# Reading a Helical Interface on the AlpA Regulator

## The surface under the binder

The target is AlpA, the prophage CP4-57 regulatory protein, a small bacterial regulator. The binder is a 90-residue helical minibinder that covers one face of it. Target Y25, T26, W29, R30 and K33 follow one another along a helix, with M18 close by; R47, N48 and K49 sit in a loop beside them. The surface is therefore mixed: a broad aromatic center at W29, a polar edge at T26, and a rim rich in positive charge.

Target AlpA: MTAVAHQTTPFLTSYEVMARYHISYTTLWRRIKDGSLPQPRINRNTRNKLWHIEDLEEYEKKED

Starting binder: SEARARAAAIRELIRIARELLEEFERYVGLPPSPELIERVERVVAESARAILSGAESPEQVMSNFFWALDDLLDEEERRQREERARRQQQ

Structure prediction before any mutation:
């Protein structure tokens, strides 16, 4: 799942965040631990980390 | 070819696991335990088997792989934190 549809709540997986910023999983892991990226939510039902696209977009505005 | 693509994916799993163990060592300040290394190697092997079998989508294989690594590292981080707390009591 690499695209966000208009009618879906836009959450991104770790894999999608890696693709978005062109980073390795190791770099993503480090940035979660050191707080340099927005923190994900842990979805225990699907056993994954999820980022809301709005949090990532807000982060990107601060980087500019 | 499919065989080359699967081999490349497996090499990527190994690279990620190695890099993540190295980053974890920097983060905690201690080398990974032999038990942690064995568990990570088992996860890599299971993920490689899943890639070779074709029974799961590549996306599902990677999701399971990341989850398993996160779980192992979170467990080890908690263990290290508890060990340090015990030393401070002594």
């Amino acid at each position: 799942m690499t695209a966000v549809a208009h009618q879906t709540t836009p959450f991104l997986t770790s894999y999608e965040v890696m693709a978005r910023y062109h980073i390795s999983y190791t770099t993503l892991w480090r940035r979660i631990k050191d707080g340099s990226l927005p923190q994900p939510r842990i979805n225990r039902n699907t056993r994954n980390k999820l980022w809301h696209i709005e949090d990532l977009e807000e982060y990107e505005k601060k980087e500019d | 070819s499919e065989a080359r693509a699967r081999a490349a994916a497996i090499r990527e799993l190994i690279r990620i696991a190695r890099e993540l163990l190295e980053e974890f060592e920097r983060y905690v300040g201690l080398p990974p335990s032999p038990e942690l290394i064995e568990r990570v190697e088992r996860v890599v092997a299971e993920s490689a088997r899943a890639i070779l079998s074709g029974a799961e989508s590549p996306e599902q294989v990677m999701s399971n792989f990341f989850w398993a690594l996160d779980d192992l590292l979170d467990e080890e981080e908690r263990r290290q934190r508890e060990e340090r707390a015990r030393r401070q009591q002594q």

Every structure and every verdict on binding here is computed; none comes from an experiment.

In the starting model, two binder helices share the work. On helix 1, E19 and L20 lie against T26, E23 pairs with R30, and F24 and Y27 cover W29. On helix 3, F66 rests on M18 and Y25, W67 on R47 and N48, and L73 on W29. The acids D70, D74 and E77 answer the lysines: D70 pairs with K49, the other two with K33. This starting binder is the first reference, and each variant is judged against the reference of the moment.

## The T26 edge and the Y15 side

The first variant carries a single change on helix 1, E to Y at position 19. It is predicted to be destabilizing for binding, and the reference stays. In the reference, E19 lies against target T26. With tyrosine there, the model gives no interface reliable enough to read. A plausible reason is size: a bulky ring replaces a slimmer, charged side chain at a small polar residue.

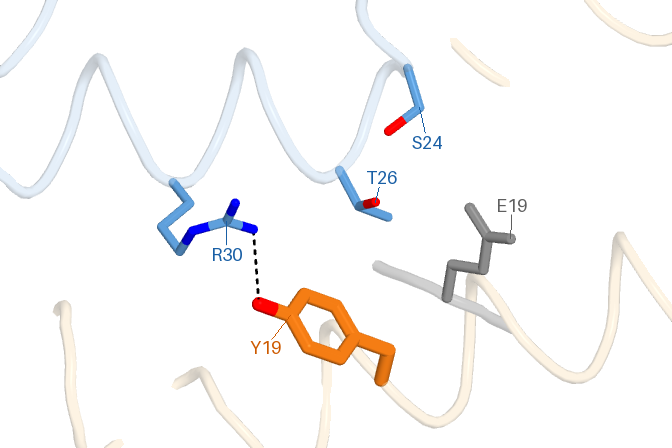
Close-up of E19Y, with the old binder side chain in gray, the new one in orange and target residues S24, T26 and R30 in blue. These views use one predicted model apiece and draw its polar contacts as dashes; the description keeps to bonds found in a majority of the models.

On helix 3, the next variant changes M to G at position 62. The result is a predicted affinity gain, and this binder becomes the reference. M62 has no lasting contact with the target, and G62 only grazes Y15. The visible difference is at a neighbor: binder F66 now reaches Y15 as well. Removing a side chain may simply leave more room for that contact.

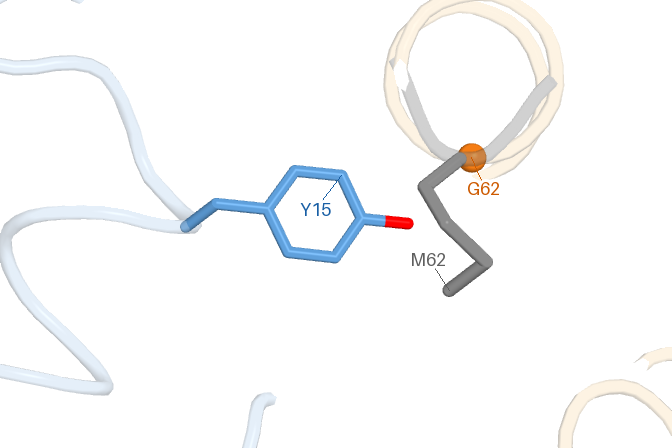
Close-up of M62G beside target Y15.

## Helix 3 over Y15, Y25 and W29

Two changes come together in the next variant: P to I at position 58 and L to W at position 73. Under this pair, predicted affinity for the target goes down sharply, so the reference is kept. P58 has only a marginal contact with Y15, whereas L73 sits on W29. The variant's modelled interface is too uncertain to show new contacts. Tryptophan's extra bulk could be hard to fit at position 73, but the pair does not show which change is responsible.

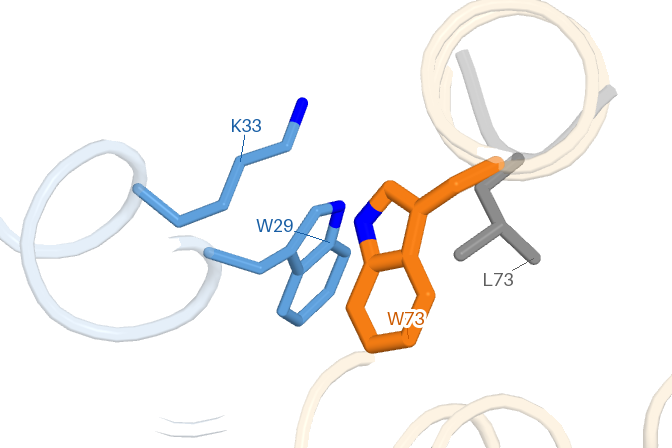
Close-up of L73W, laid onto the earlier design's pose, with target residues W29 and K33.

Another variant combines E to Q at position 19, G to V at position 62 and F to V at position 66. Measured against the reference, the trio is predicted to lower affinity greatly, and it is not carried forward. The reference has E19 on T26, G62 grazing Y15, and F66 across Y15, M18 and Y25. None of these contacts can be confirmed in the variant, whose placement is unreliable. Valine offers less surface than phenylalanine and no ring, which may matter beside two tyrosines, though the three changes cannot be separated.

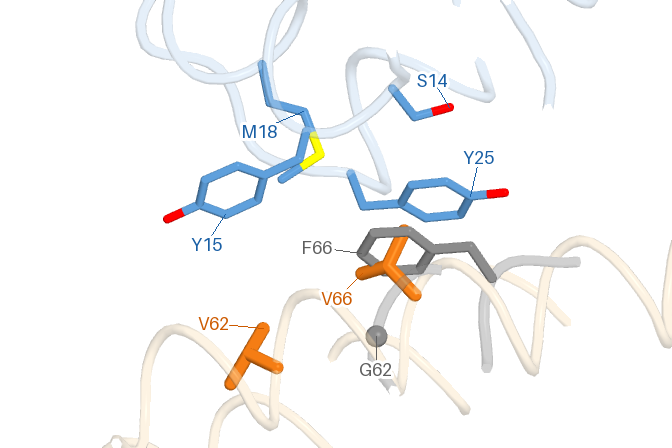
Close-up of F66V and G62V, with target residues S14, Y15, M18 and Y25.

Gentler substitutions at two of these positions follow: E to D at position 19 and F to L at position 66. Together they are predicted to hurt binding, and the reference remains. D19 still touches T26, and L66 still covers Y15 and Y25 but no longer M18. The loss of aromatic surface at position 66 is a possible cause; the shorter acid at position 19 could also contribute.

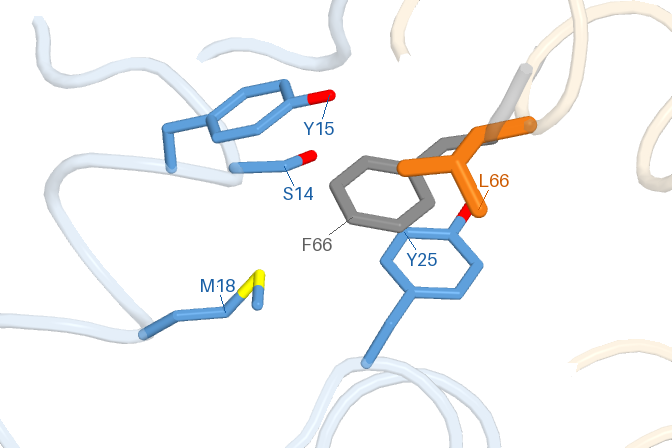
Close-up of F66L, with target residues S14, Y15, M18 and Y25.

The next variant pairs F to I at position 66 with L to K at position 73. The prediction is strongly destabilizing for binding, and the reference holds. I66 keeps the contacts of F66 and adds S14, while K73 touches Y25 and W29. The whole pose shifts, however: E19 and L20 leave T26, and E23 leaves W29. K73 also lies close to target K49, so repulsion between like charges is a reasonable suspect, but the isoleucine is not cleared.

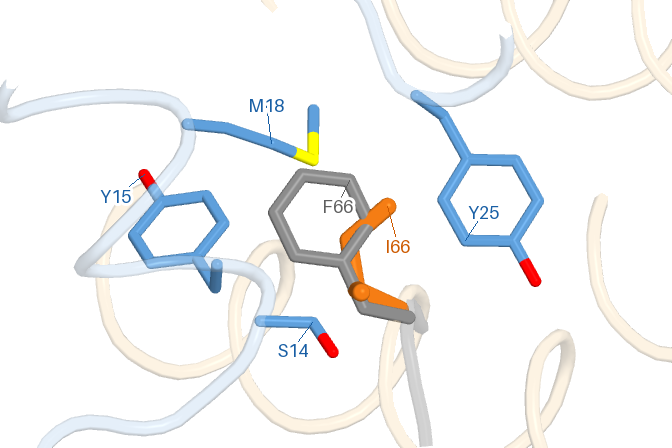
Close-up of F66I, with the old binder laid onto the new pose and target residues S14, Y15, M18 and Y25.

## Between Y25 and K49

Three changes on helix 3 arrive together: D to M at position 70, L to M at position 73 and R to Q at position 84. The variant shows a predicted affinity gain and becomes the reference. D70 had bonded to Y25 and paired with K49; M70 gives that up and lies on W29 and I32 instead. M73 stays on W29, and position 84 has no lasting contact before or after. The pose also shifts, bringing S63 into hydrogen bonds with S14 and Y25. Trading charge for nonpolar contact beside W29 and I32 may help, although the credit belongs to the set.

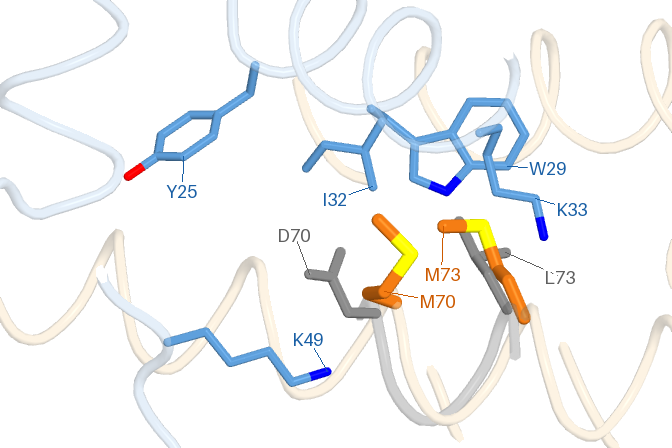
Close-up of D70M and L73M, with target residues Y25, W29, I32, K33 and K49.

## Helix 1 along T26, W29 and R30

A lone change follows on helix 1, L to E at position 20. Predicted affinity for the target goes down by a large margin, and the reference is unchanged. L20 covers T26 and W29, but the variant yields no dependable interface to compare. Placing a negative charge where a nonpolar side chain met tryptophan is the likely problem.

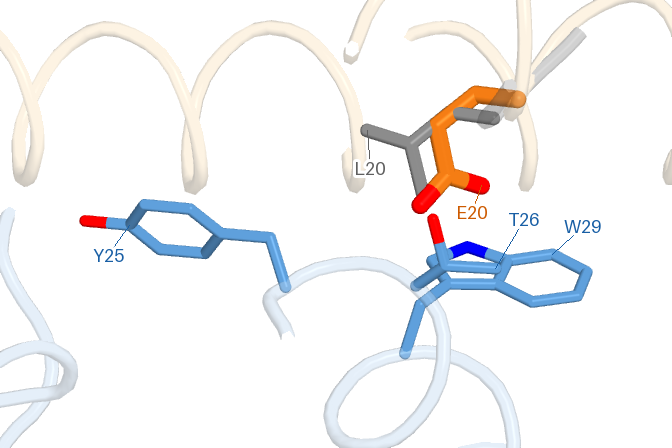
Close-up of L20E, laid onto the earlier design's pose, with target residues Y25, T26 and W29.

The next variant joins E to R at position 23, E to Q at position 59 and G to A at position 62. Compared with the reference, it is predicted to lower affinity greatly, and it is set aside. In the reference, E23 touches T26 and W29 and pairs with R30, E59 lies on Y15, and the backbone of G62 bonds to Y25. The variant's interface cannot be read with confidence. Arginine at position 23 would set positive charge against positive R30, a probable fault, but the other two changes may share in it.

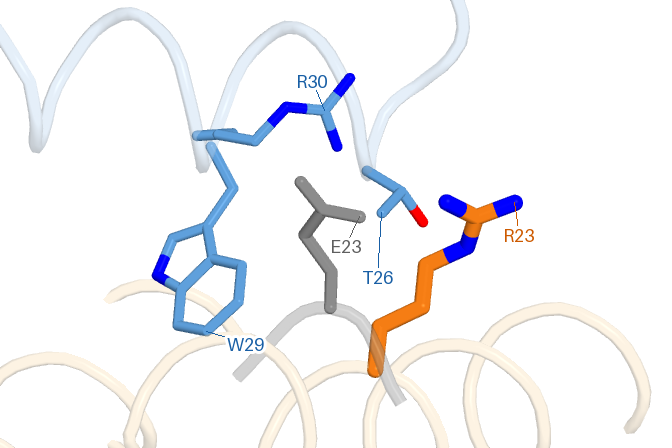
Close-up of E23R, with target residues T26, W29 and R30.

## The charged rim

At position 71 on helix 3, D changes to E. The change is predicted to be neutral for binding, so the reference stays in place. D71 makes only a slight contact with K49, while E71 forms a salt bridge with R47. The contacts alone do not explain why this added pairing brings no predicted benefit.

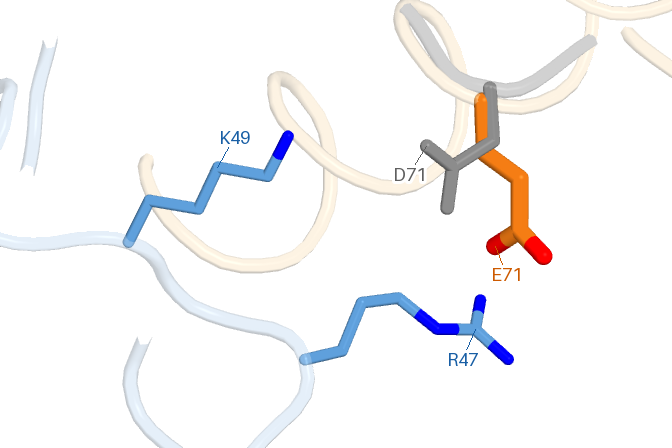
Close-up of D71E, with target residues R47 and K49.

Farther along the same helix, the next variant changes E to Y at position 77. It is predicted to be strongly destabilizing for binding, and the reference is retained. E77 forms a salt bridge with K33; tyrosine cannot supply that negative charge. The loss of the charge pair is the simplest explanation, though the variant's own contacts are too uncertain to confirm it.

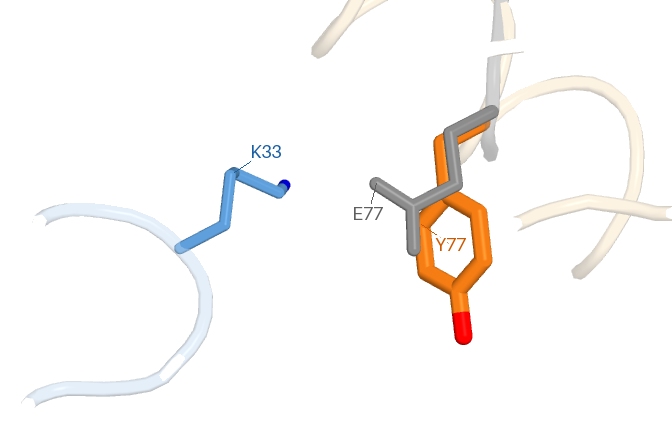
Close-up of E77Y, laid onto the earlier design's pose, with target residue K33.

## The nonpolar center around W29 and I32

Position 66 is now tested alone, with F changed to Y. The outcome is a large predicted loss of affinity, and the reference does not move. In this pose, F66 lies against Y25, L28, W29 and I32. Tyrosine keeps the ring but adds a polar hydroxyl, which may be poorly suited to such nonpolar company. No trustworthy set of new contacts is available to test the idea.

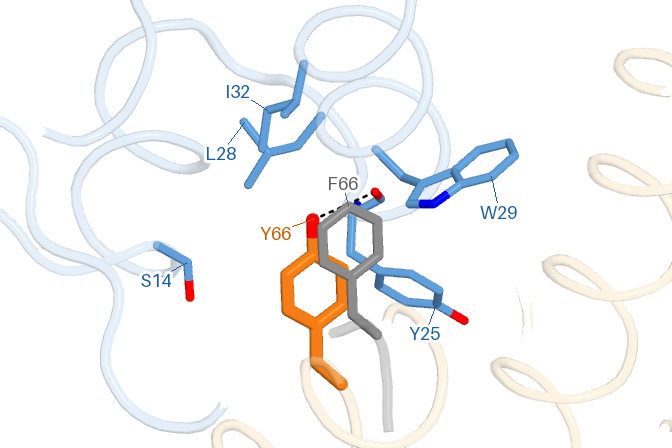
Close-up of F66Y, with target residues S14, Y25, L28, W29 and I32.

The following variant combines L to G at position 30, in a binder loop, with M to W at position 70. Predicted affinity for the target goes down greatly, and the reference stands. W70 keeps the contacts of M70 with W29 and I32, and residue 30 has no lasting contact in either form. Nearby, S63 loses its bond to S14, and F66 and W67 leave I32. Glycine might loosen the loop, but the contacts do not settle which change does the harm.

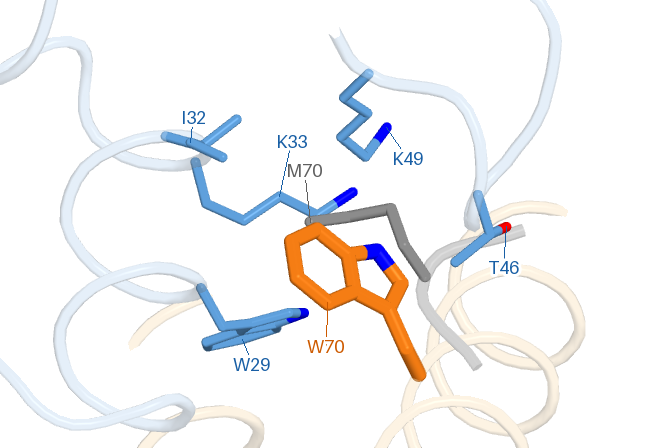
Close-up of M70W, with target residues W29, I32, K33, T46 and K49.

Two helix 3 positions are changed next: M to D at position 70 and M to L at position 73. Against the reference, the pair is predicted to lower affinity, and it is not adopted. D70 recovers its bond to Y25 and its salt bridge with K49 but leaves W29 and I32; L73 stays on W29. The pose shifts, and S63 loses its bonds to S14 and Y25. Since Q84 is still present, the earlier gain appears to depend on positions 70 and 73, alone or together.

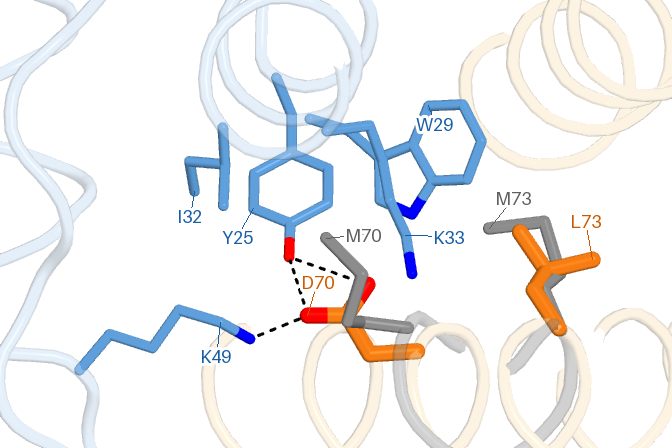
Close-up of M70D and M73L, with target residues Y25, W29, I32, K33 and K49.

Another variant joins L to V at position 20 with N to Y at position 64. The combination is predicted to hurt binding badly, and the reference is kept. V20 barely meets T26 and no longer reaches W29, whereas Y64 gains fuller contact with R47 and N48. Valine's shorter side chain could explain the lost contact with W29, but the tyrosine's part in the outcome remains open.

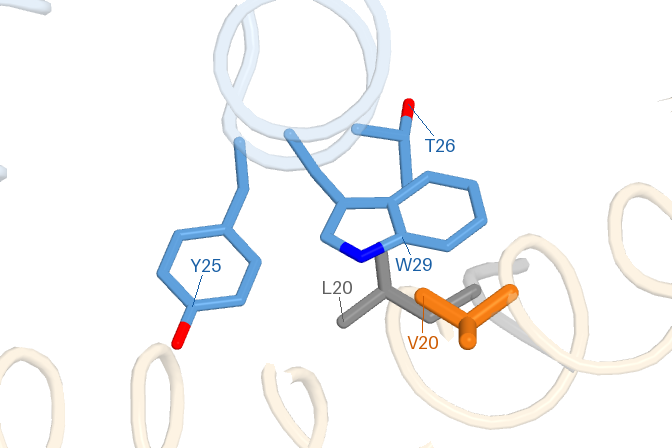
Close-up of L20V, with target residues Y25, T26 and W29.

Tryptophan returns in a new pairing: M to W at position 70, with D to S at position 74. This variant is predicted to be stabilizing for binding, and it becomes the reference. W70 covers W29 and I32 and adds K33. S74 gives up the salt bridge to K33 and merely brushes it. The larger aromatic surface of W70 may outweigh the lost charge pair, though neither change is isolated.

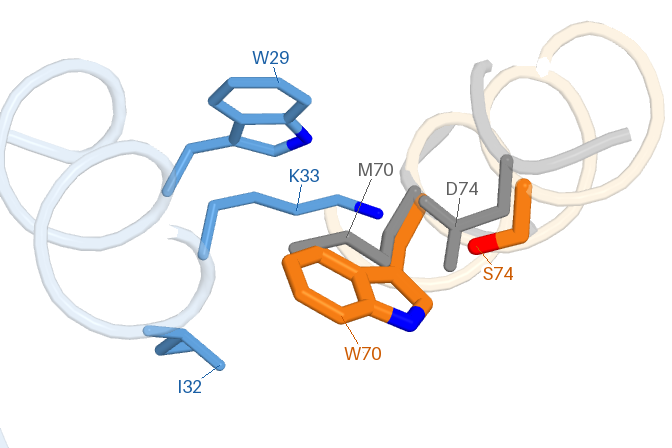
Close-up of M70W and D74S, with target residues W29, I32 and K33.

Finally, F to I at position 66 is combined with W to E at position 70. There is a large predicted loss of affinity, so the reference stays. E70 bonds to S14 and to the backbone of K49, but leaves W29, I32 and K33. I66 moves to Y15, M18 and Y25, away from L28, W29 and I32. The pose shifts, and E19 loses its bond to T26. Swapping two aromatic side chains for an acid and a smaller aliphatic one plausibly weakens the nonpolar center, with the blame shared.

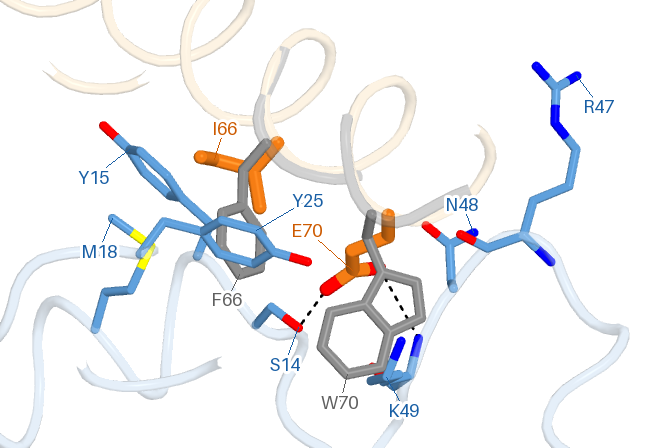
Close-up of W70E and F66I, with the old binder laid onto the new pose and target residues S14, Y15, M18, Y25, R47, N48 and K49.

## The assembled interface

The best design overall is the one carrying W70 and S74, together with G62, M73 and Q84. Its predicted affinity is far better than that of the starting binder.

Final binder: SEARARAAAIRELIRIARELLEEFERYVGLPPSPELIERVERVVAESARAILSGAESPEQVGSNFFWALWDLMSEEERRQREEQARRQQQ

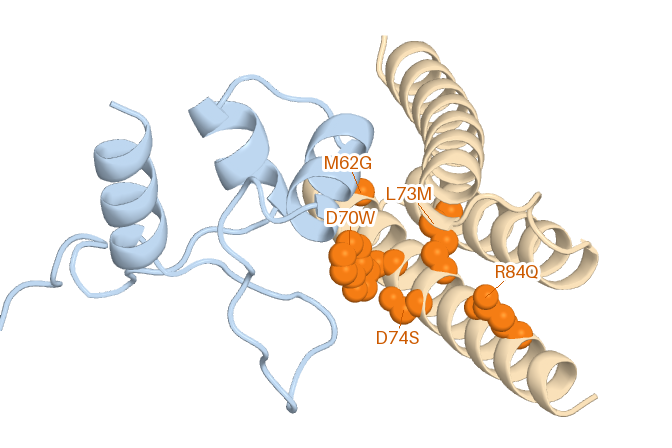
The whole final complex, with the target in pale blue, the binder in pale orange and the side chains that differ from the start as orange spheres.

In this model, F66, W70 and M73 gather around W29, with F66 and W70 also on I32. L20, F24 and Y27 cover W29 from helix 1. Around them, E19 bonds to T26, E23 pairs with R30, D71 with R47, and E77 with K33. S63 bonds to S14, Y25 and N48, while W67 spreads over the loop from P40 to W51.

## What this target wants from a binder

The predictions favor a nonpolar center ringed by well-placed acids. Position 66 is best served by phenylalanine: tyrosine alone loses heavily, and valine, leucine and isoleucine all appear in losing combinations. Position 70 favors a large nonpolar side chain over W29 and I32. Methionine and tryptophan both occur in improved designs, and both returns to an acid lose, though always with a partner change. Tryptophan also fails once, alongside a loop glycine, so its neighbors may matter.

Position 73 suits a flexible nonpolar side chain such as methionine; tryptophan and lysine there belong to losing pairs. Position 20 needs leucine's nonpolar reach to W29: glutamate fails alone, and valine fails in company. Glycine at position 62 is a gain on its own, while alanine and valine appear only in losing sets.

At the rim, glutamate is favored at position 19 beside T26 and at position 77 opposite K33. Glutamate at position 23 suits R30, although its replacement by arginine was never isolated. Not every acid is equally valuable: position 71 accepts aspartate or glutamate alike, and position 74 can become serine when tryptophan arrives at position 70. The things to avoid are charge set against W29, positive charge near R30 or K49, and bulk at the T26 edge.